Mutations in an antibody Fv directed at the thioesterase YbgC

The target is the acyl-CoA thioester hydrolase YbgC from Alphaproteobacteria. Its site consists mainly of loops, flanked by strands, and offers a mixture of exposed backbone, hydrophobic side chains and charged groups. All structures and binding outcomes described here are computed predictions, not measured results.

Target sequence: MTHRFPVRVYYEDTDMGGIVYHANYLKFIERARSAWVRDLGIDQNAMRERDGVIFAVRRVEADYLGPAKFDDALEVETRTVQVTGARLVMEQVVTRGAVRLFQAVVTVVCVNEAGQPARLPANIRLQLH

Starting Fv sequences: VH: QVQLVQSGAEVKKPGSSVKVSCKASGGTFGGYFMHWVRQAPGQGLEYLGYIYPGFGFTNYNEKFKGRVTITADKSTSTAYMELSSLRSEDTAVYYCARESHSKESPNSYYWGQGTMVTVSS VL: DVVMTQSPLSLPVTLGQPASISCRSSQSLDYSHSSNYLYWFQQRPGQSPRRLIYKVSNRDSGVPDRFSGSGSGTDFTLKISRVEAEDVGVYYCMQDFQNLYTFGQGTKLEIK

Residues are numbered sequentially along each chain, not by an antibody scheme. Each mutant is made from and compared with the parent sequence, meaning the best design up to that point.

(1) Heavy-chain F33→N replaces a CDR-H1 ring that lies against target I19, P67 and K69. The mutant is strongly disfavored by the calculation. No reliable pose emerges, but a small polar amide is probably a poor cover for this largely nonpolar patch.

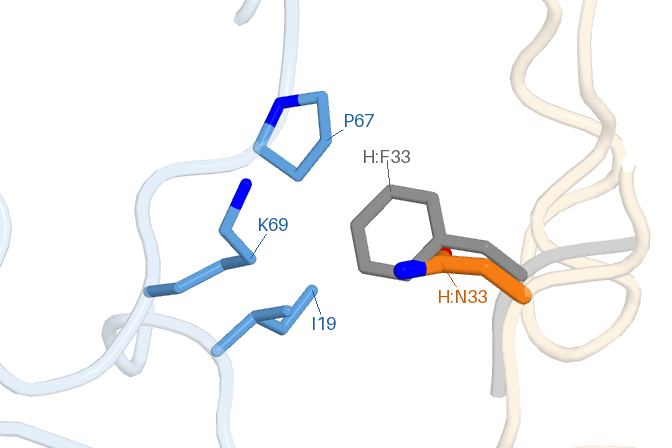
Heavy-chain F33→N laid onto the parent pose near target I19, P67 and K69, with the old side chain gray, the new one orange and target residues blue. Each close-up shows one of several predicted models, with close polar atoms joined by dashes; only those that persist from model to model count as bonds in the text.

(2) Heavy-chain H101→D alters a CDR-H3 residue that touches target G18 and K69. This Fv is expected to be a much weaker binder. Although aspartate could in principle pair with the lysine, the complex cannot be modelled with confidence. The cost of burying a charge is one possible explanation.

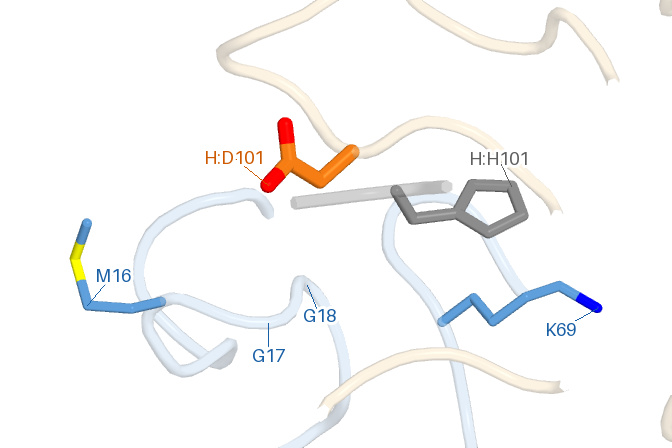
Heavy-chain H101→D laid onto the parent pose, with target M16, G17, G18 and K69.

(3) Heavy-chain G31→Y adds a side chain where CDR-H1 only grazes target G17. The calculation favors the mutant, which becomes the parent sequence. The tyrosine rests on target D15, M16 and G17, and probably helps by covering more of this loop. Nearby, heavy-chain T28 reaches target M16, and heavy-chain Y52 moves its hydrogen bond from the target G17 backbone to D15.

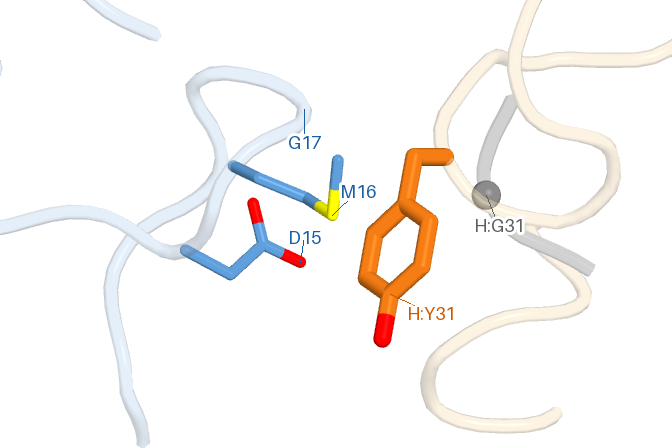
Heavy-chain G31→Y beside target D15, M16 and G17.

(4) In heavy-chain F55→L + H101→R + S105→Q, the original phenylalanine touches target D15, I19, V20 and Y21. The histidine contacts target K69 and bonds through its backbone to Y11, while the serine has no stable partner. A weaker binder is expected. Leucine keeps only target I19, glutamine stays free, and arginine sits close to target K69. Charge repulsion and lost packing are both plausible causes.

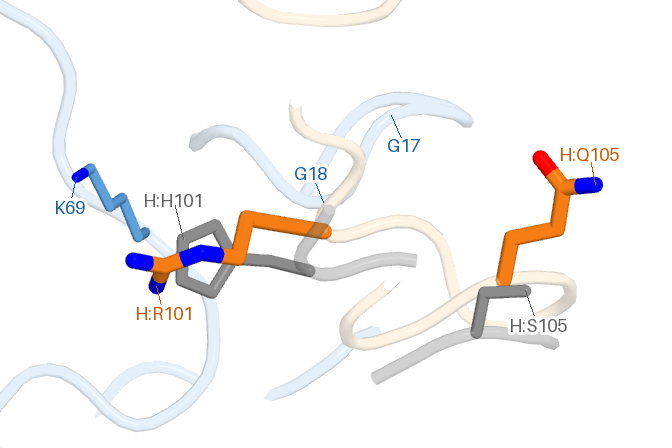
Heavy-chain H101→R + S105→Q, with target G17, G18 and K69.

(5) Heavy-chain K103→V + light-chain Y37→T + light-chain N99→W changes residues that contact, respectively, target Y11, the R96–G97 pair and V99. The combination is disfavored by the calculation. Valine still touches target Y11 but lacks the backbone hydrogen bond, threonine makes no lasting contact, and tryptophan reaches target P67, K69 and R96. The losses may outweigh the new packing.

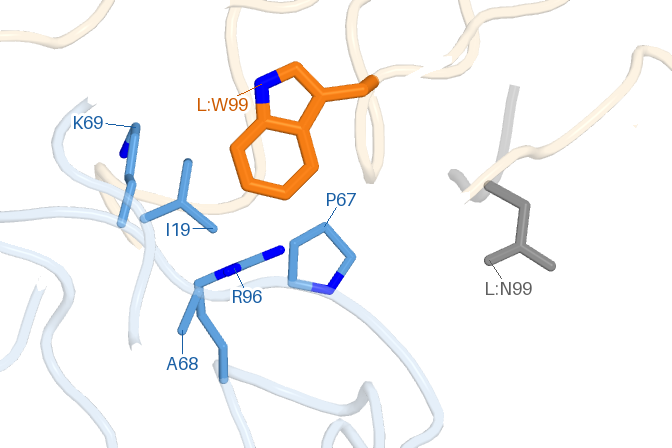
Light-chain N99→W near target I19, P67, K69 and R96, with the parent laid onto the new pose.

(6) Heavy-chain Y52→W enlarges a CDR-H2 residue that hydrogen-bonds to target D15 and leans on I19. The calculation strongly disfavors it. Tryptophan touches target I19 and P67 but makes no bond to D15, and heavy-chain F55 loses target I19 and V20. The size and hydroxyl group of tyrosine both appear to suit this position.

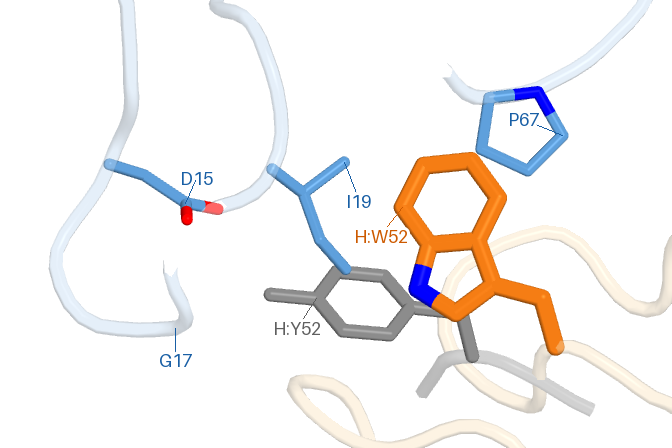
Heavy-chain Y52→W, with target D15, G17, I19 and P67.

(7) Heavy-chain S102→L replaces a serine that sits against target G17 and uses its backbone to hydrogen-bond with Y11 and the G17 backbone. The mutant is expected to be a weaker binder. The bond to target Y11 survives but the G17 contacts disappear, suggesting that leucine is too bulky for the main chains to approach closely.

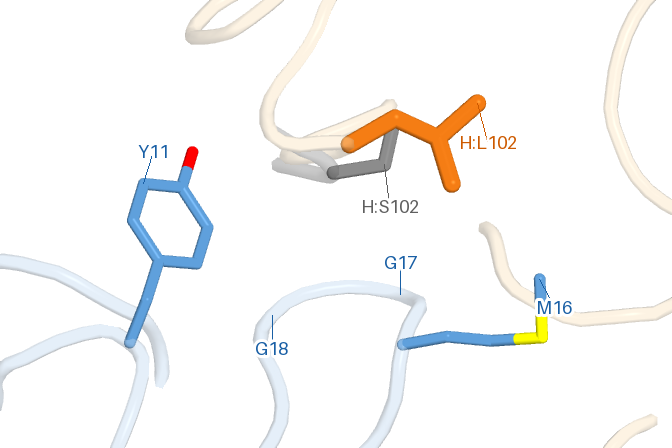
Heavy-chain S102→L near target Y11, M16, G17 and G18.

(8) Heavy-chain F55→V removes the ring that contacts target D15, I19, V20 and Y21. Predicted binding is essentially unchanged, and the parent sequence is kept. Valine only brushes target D15, so the broad contact made by phenylalanine seems to contribute little.

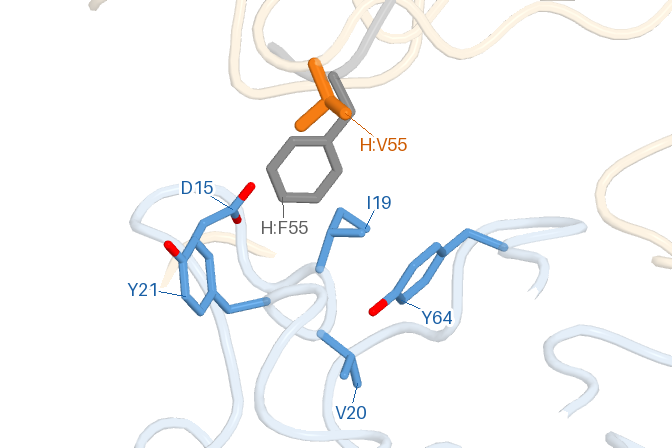
Heavy-chain F55→V, with target D15, I19, V20, Y21 and Y64.

(9) Light-chain D96→Q neutralizes a CDR-L3 residue that forms salt bridges with target K69 and R96 and a backbone hydrogen bond to R96. It is disfavored by the calculation. Glutamine retains only a marginal contact with target K69, which suggests that a negative charge suits the space between these basic residues.

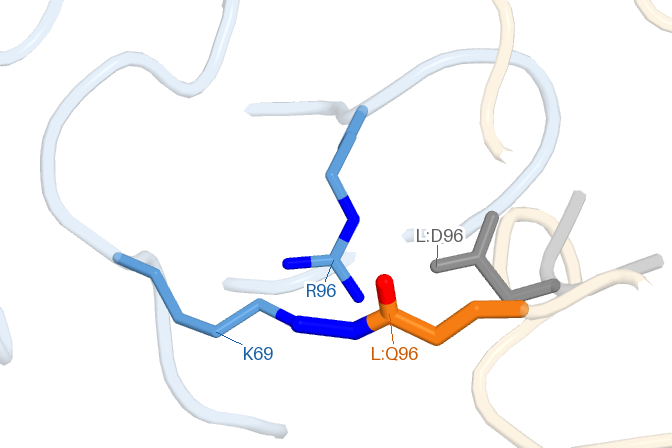
Light-chain D96→Q beside target K69 and R96.

(10) Light-chain Y31→N + N99→W + L100→P removes a tyrosine that hydrogen-bonds with target E75 and T95 and touches R96 and G97. The old asparagine contacts target V99, and the leucine has no stable contact. This mutant is expected to be a stronger binder and becomes the parent sequence. The new asparagine skims target A73 and G97, the tryptophan skims V99, and the proline has no partner, so direct contacts do not explain the gain. A shift in the pose may contribute: heavy-chain Y50 meets target P67 and light-chain Y37 bonds to the target G97 backbone, although light-chain D96 loses its bridge to target K69.

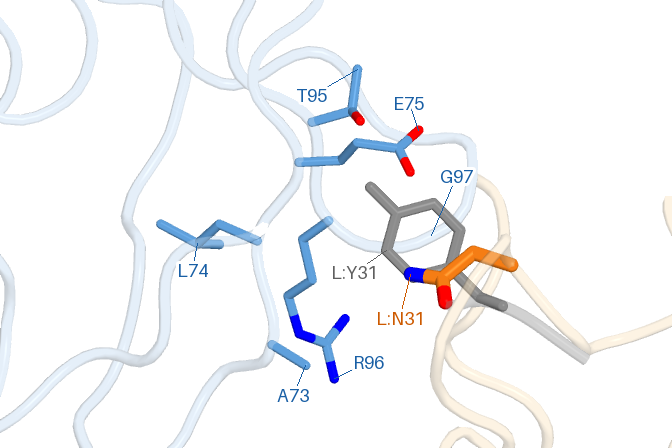
Light-chain Y31→N, with target A73, E75, T95, R96 and G97.

(11) Heavy-chain K103→R exchanges the basic residue lying against target Y11 for another. The calculation has no clear preference, and lysine stays. Arginine makes the same contact, so either long side chain appears adequate.

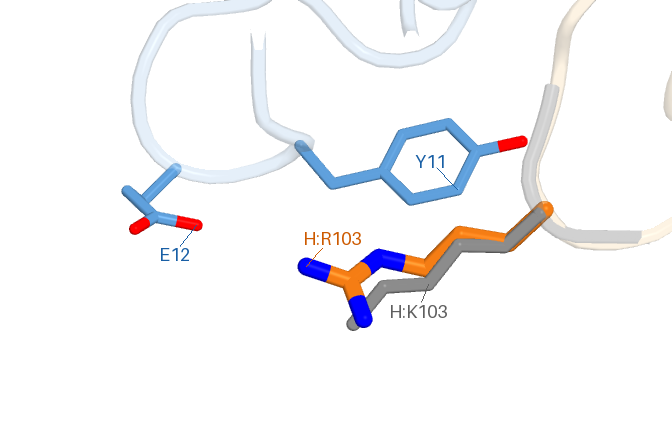
Heavy-chain K103→R near target Y11 and E12.

(12) Heavy-chain T28→S + heavy-chain Y52→V + light-chain Y39→A shortens three side chains. The first and last make glancing contact with target M16 and R96, respectively, while heavy-chain Y52 engages target D15 and I19. The result is expected to be a weaker binder. Serine behaves like threonine, alanine loses contact, and valine touches target P67 in place of D15 and I19. Losing the D15 hydrogen bond is a likely cause, consistent with mutant 6.

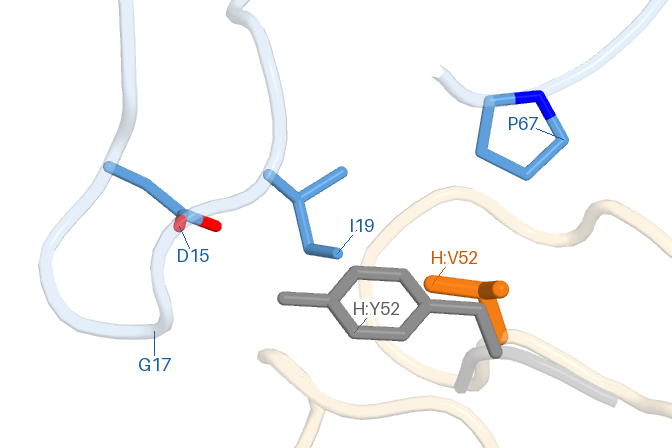
Heavy-chain Y52→V, with target D15, G17, I19 and P67.

(13) Heavy-chain S102→G + heavy-chain E104→N + light-chain F97→A changes the serine at target Y11 and G17, a glutamate without a stable partner, and a ring lying over target G97 and A98. The calculation disfavors the set. Glycine and alanine keep their main-chain bonds to target G17 and A98, respectively, but lose their packing, and glycine also loses the Y11 bond. Asparagine remains free. Those main-chain bonds alone may be insufficient.

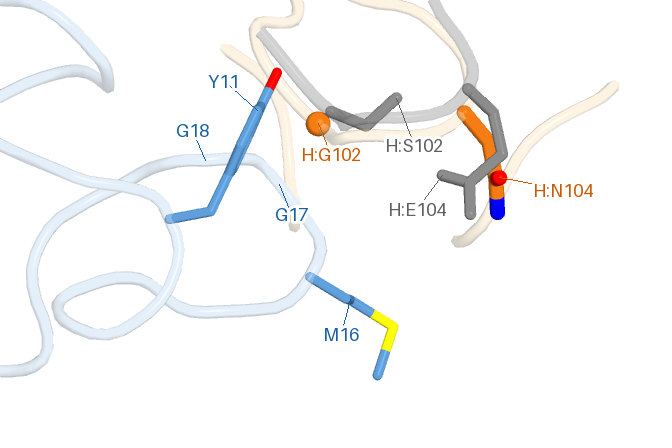
Heavy-chain S102→G + E104→N near target Y11, M16, G17 and G18.

(14) Heavy-chain F33→W + light-chain D96→A + light-chain F97→L alters the ring on target I19, P67 and K69, the salt bridge to R96, and the ring on G97 and A98. A much weaker binder is expected. Tryptophan keeps the same partners, alanine holds target R96 only through its backbone, and leucine loses A98. Heavy-chain Y31 also parts from target D15 and M16. Any of these changes could contribute.

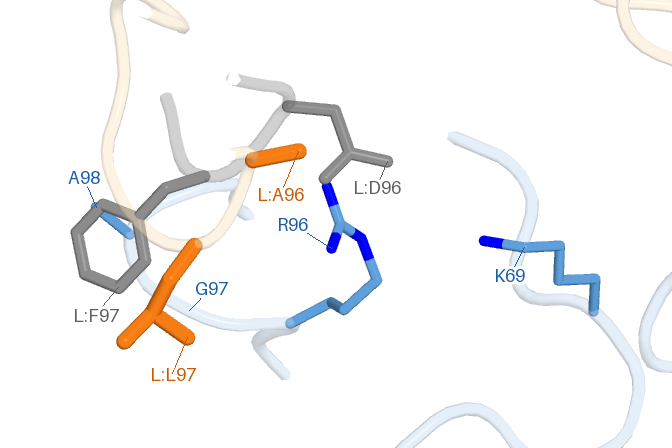
Light-chain D96→A + F97→L, with target K69, R96, G97 and A98.

(15) Light-chain H33→G + F97→Y + Q98→D replaces a histidine touching target P6 and E75, the ring on G97 and A98, and a glutamine beside A98. The mutant is favored by the calculation and becomes the parent sequence. Glycine makes no lasting contact, tyrosine and aspartate preserve those of their predecessors, and light-chain D96 regains its salt bridge to target K69. That bridge may explain the gain, which cannot be assigned to any one mutation.

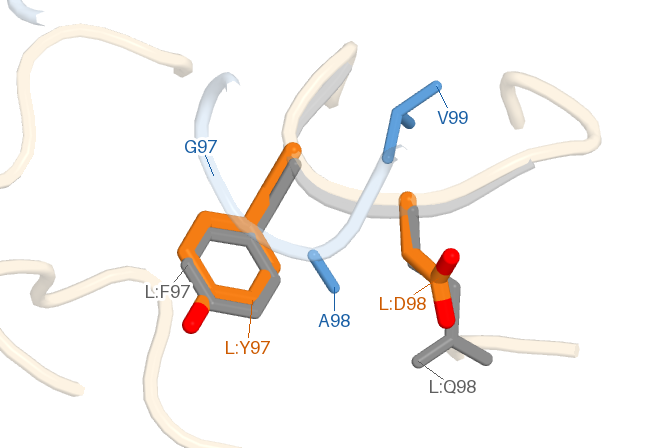
Light-chain F97→Y + Q98→D beside target G97, A98 and V99.

(16) Heavy-chain Y31→F + heavy-chain Y52→N + light-chain N31→L changes the tyrosine covering target D15 to G17, the tyrosine bonded to D15, and an asparagine touching G97. The calculation disfavors this by a wide margin. Phenylalanine keeps target M16 and G17, the new asparagine scarcely reaches I19, and leucine contacts E75 and G97. Neither heavy-chain position now engages target D15, a probable source of the loss.

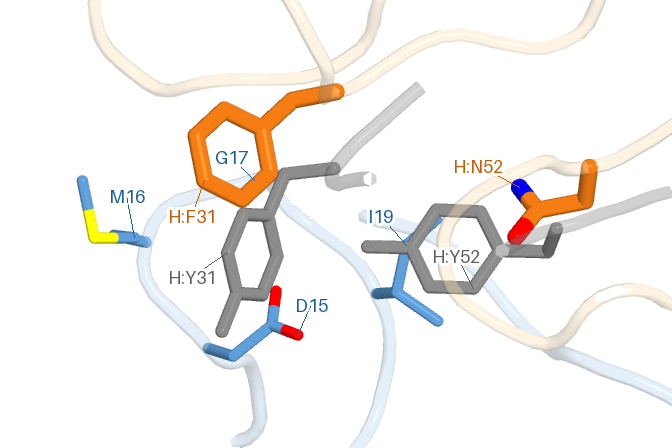
Heavy-chain Y31→F + Y52→N, with target D15, M16, G17 and I19.

(17) Heavy-chain Y31→G + light-chain N31→H + light-chain Y97→F alters the tyrosine on target D15 to G17, the asparagine on G97, and the ring on G97 and A98. Binding is expected to be about the same, and the parent sequence is retained. Glycine only grazes target G17, and phenylalanine keeps the existing contacts. Histidine touches target E75 and R96 and hydrogen-bonds to T95 and the G97 backbone, so gains in the light chain may offset losses in the heavy chain.

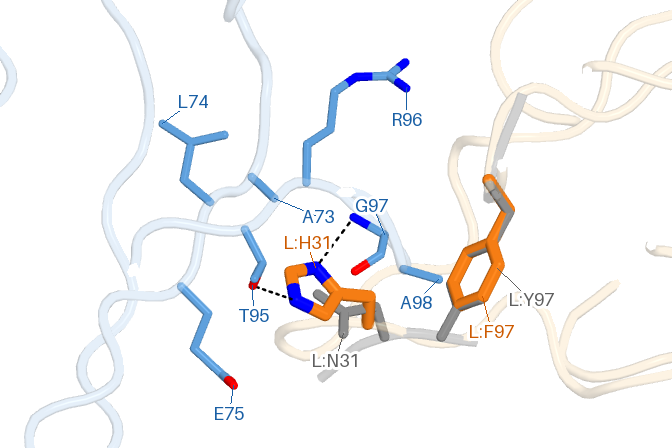
Light-chain N31→H + Y97→F near target E75, T95, R96, G97 and A98.

The best design overall is mutant 15, which is expected to be a much stronger binder than the starting Fv and has a confidently modelled interface. It carries heavy-chain G31→Y and light-chain Y31→N + H33→G + F97→Y + Q98→D + N99→W + L100→P.

Final Fv sequences: VH: QVQLVQSGAEVKKPGSSVKVSCKASGGTFGYYFMHWVRQAPGQGLEYLGYIYPGFGFTNYNEKFKGRVTITADKSTSTAYMELSSLRSEDTAVYYCARESHSKESPNSYYWGQGTMVTVSS VL: DVVMTQSPLSLPVTLGQPASISCRSSQSLDNSGSSNYLYWFQQRPGQSPRRLIYKVSNRDSGVPDRFSGSGSGTDFTLKISRVEAEDVGVYYCMQDYDWPYTFGQGTKLEIK

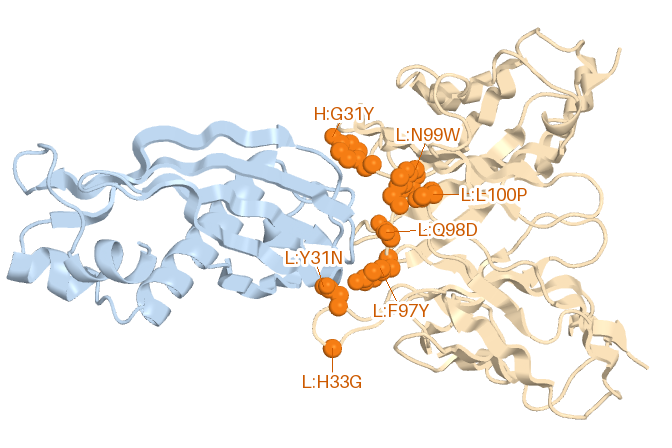
The whole final complex, with the target pale blue, the binder pale orange and side chains that differ from the start as orange spheres.

In the heavy chain, the predictions favor aromatic residues around the target loop from D15 to I19: F33 on the patch formed by target I19, P67 and K69, and Y52 hydrogen-bonded to target D15. Tyrosine at heavy-chain 31 helps, although its loss may be compensated elsewhere. In CDR-H3 they favor histidine at 101 and serine at 102, close to the target backbone. Heavy-chain 103 accepts lysine or arginine, and 55 tolerates valine.

In the light chain, the predictions favor aspartate at 96, facing target K69 and R96. On the less certain evidence of combined mutations, they also favor phenylalanine or tyrosine at 97 and tyrosine at 37, against the target segment from R96 to A98. The changes to avoid, according to the calculation, are a small polar residue at heavy-chain 33, replacement of heavy-chain Y52, a charged residue at heavy-chain 101, bulk at heavy-chain 102 and loss of the negative charge at light-chain 96.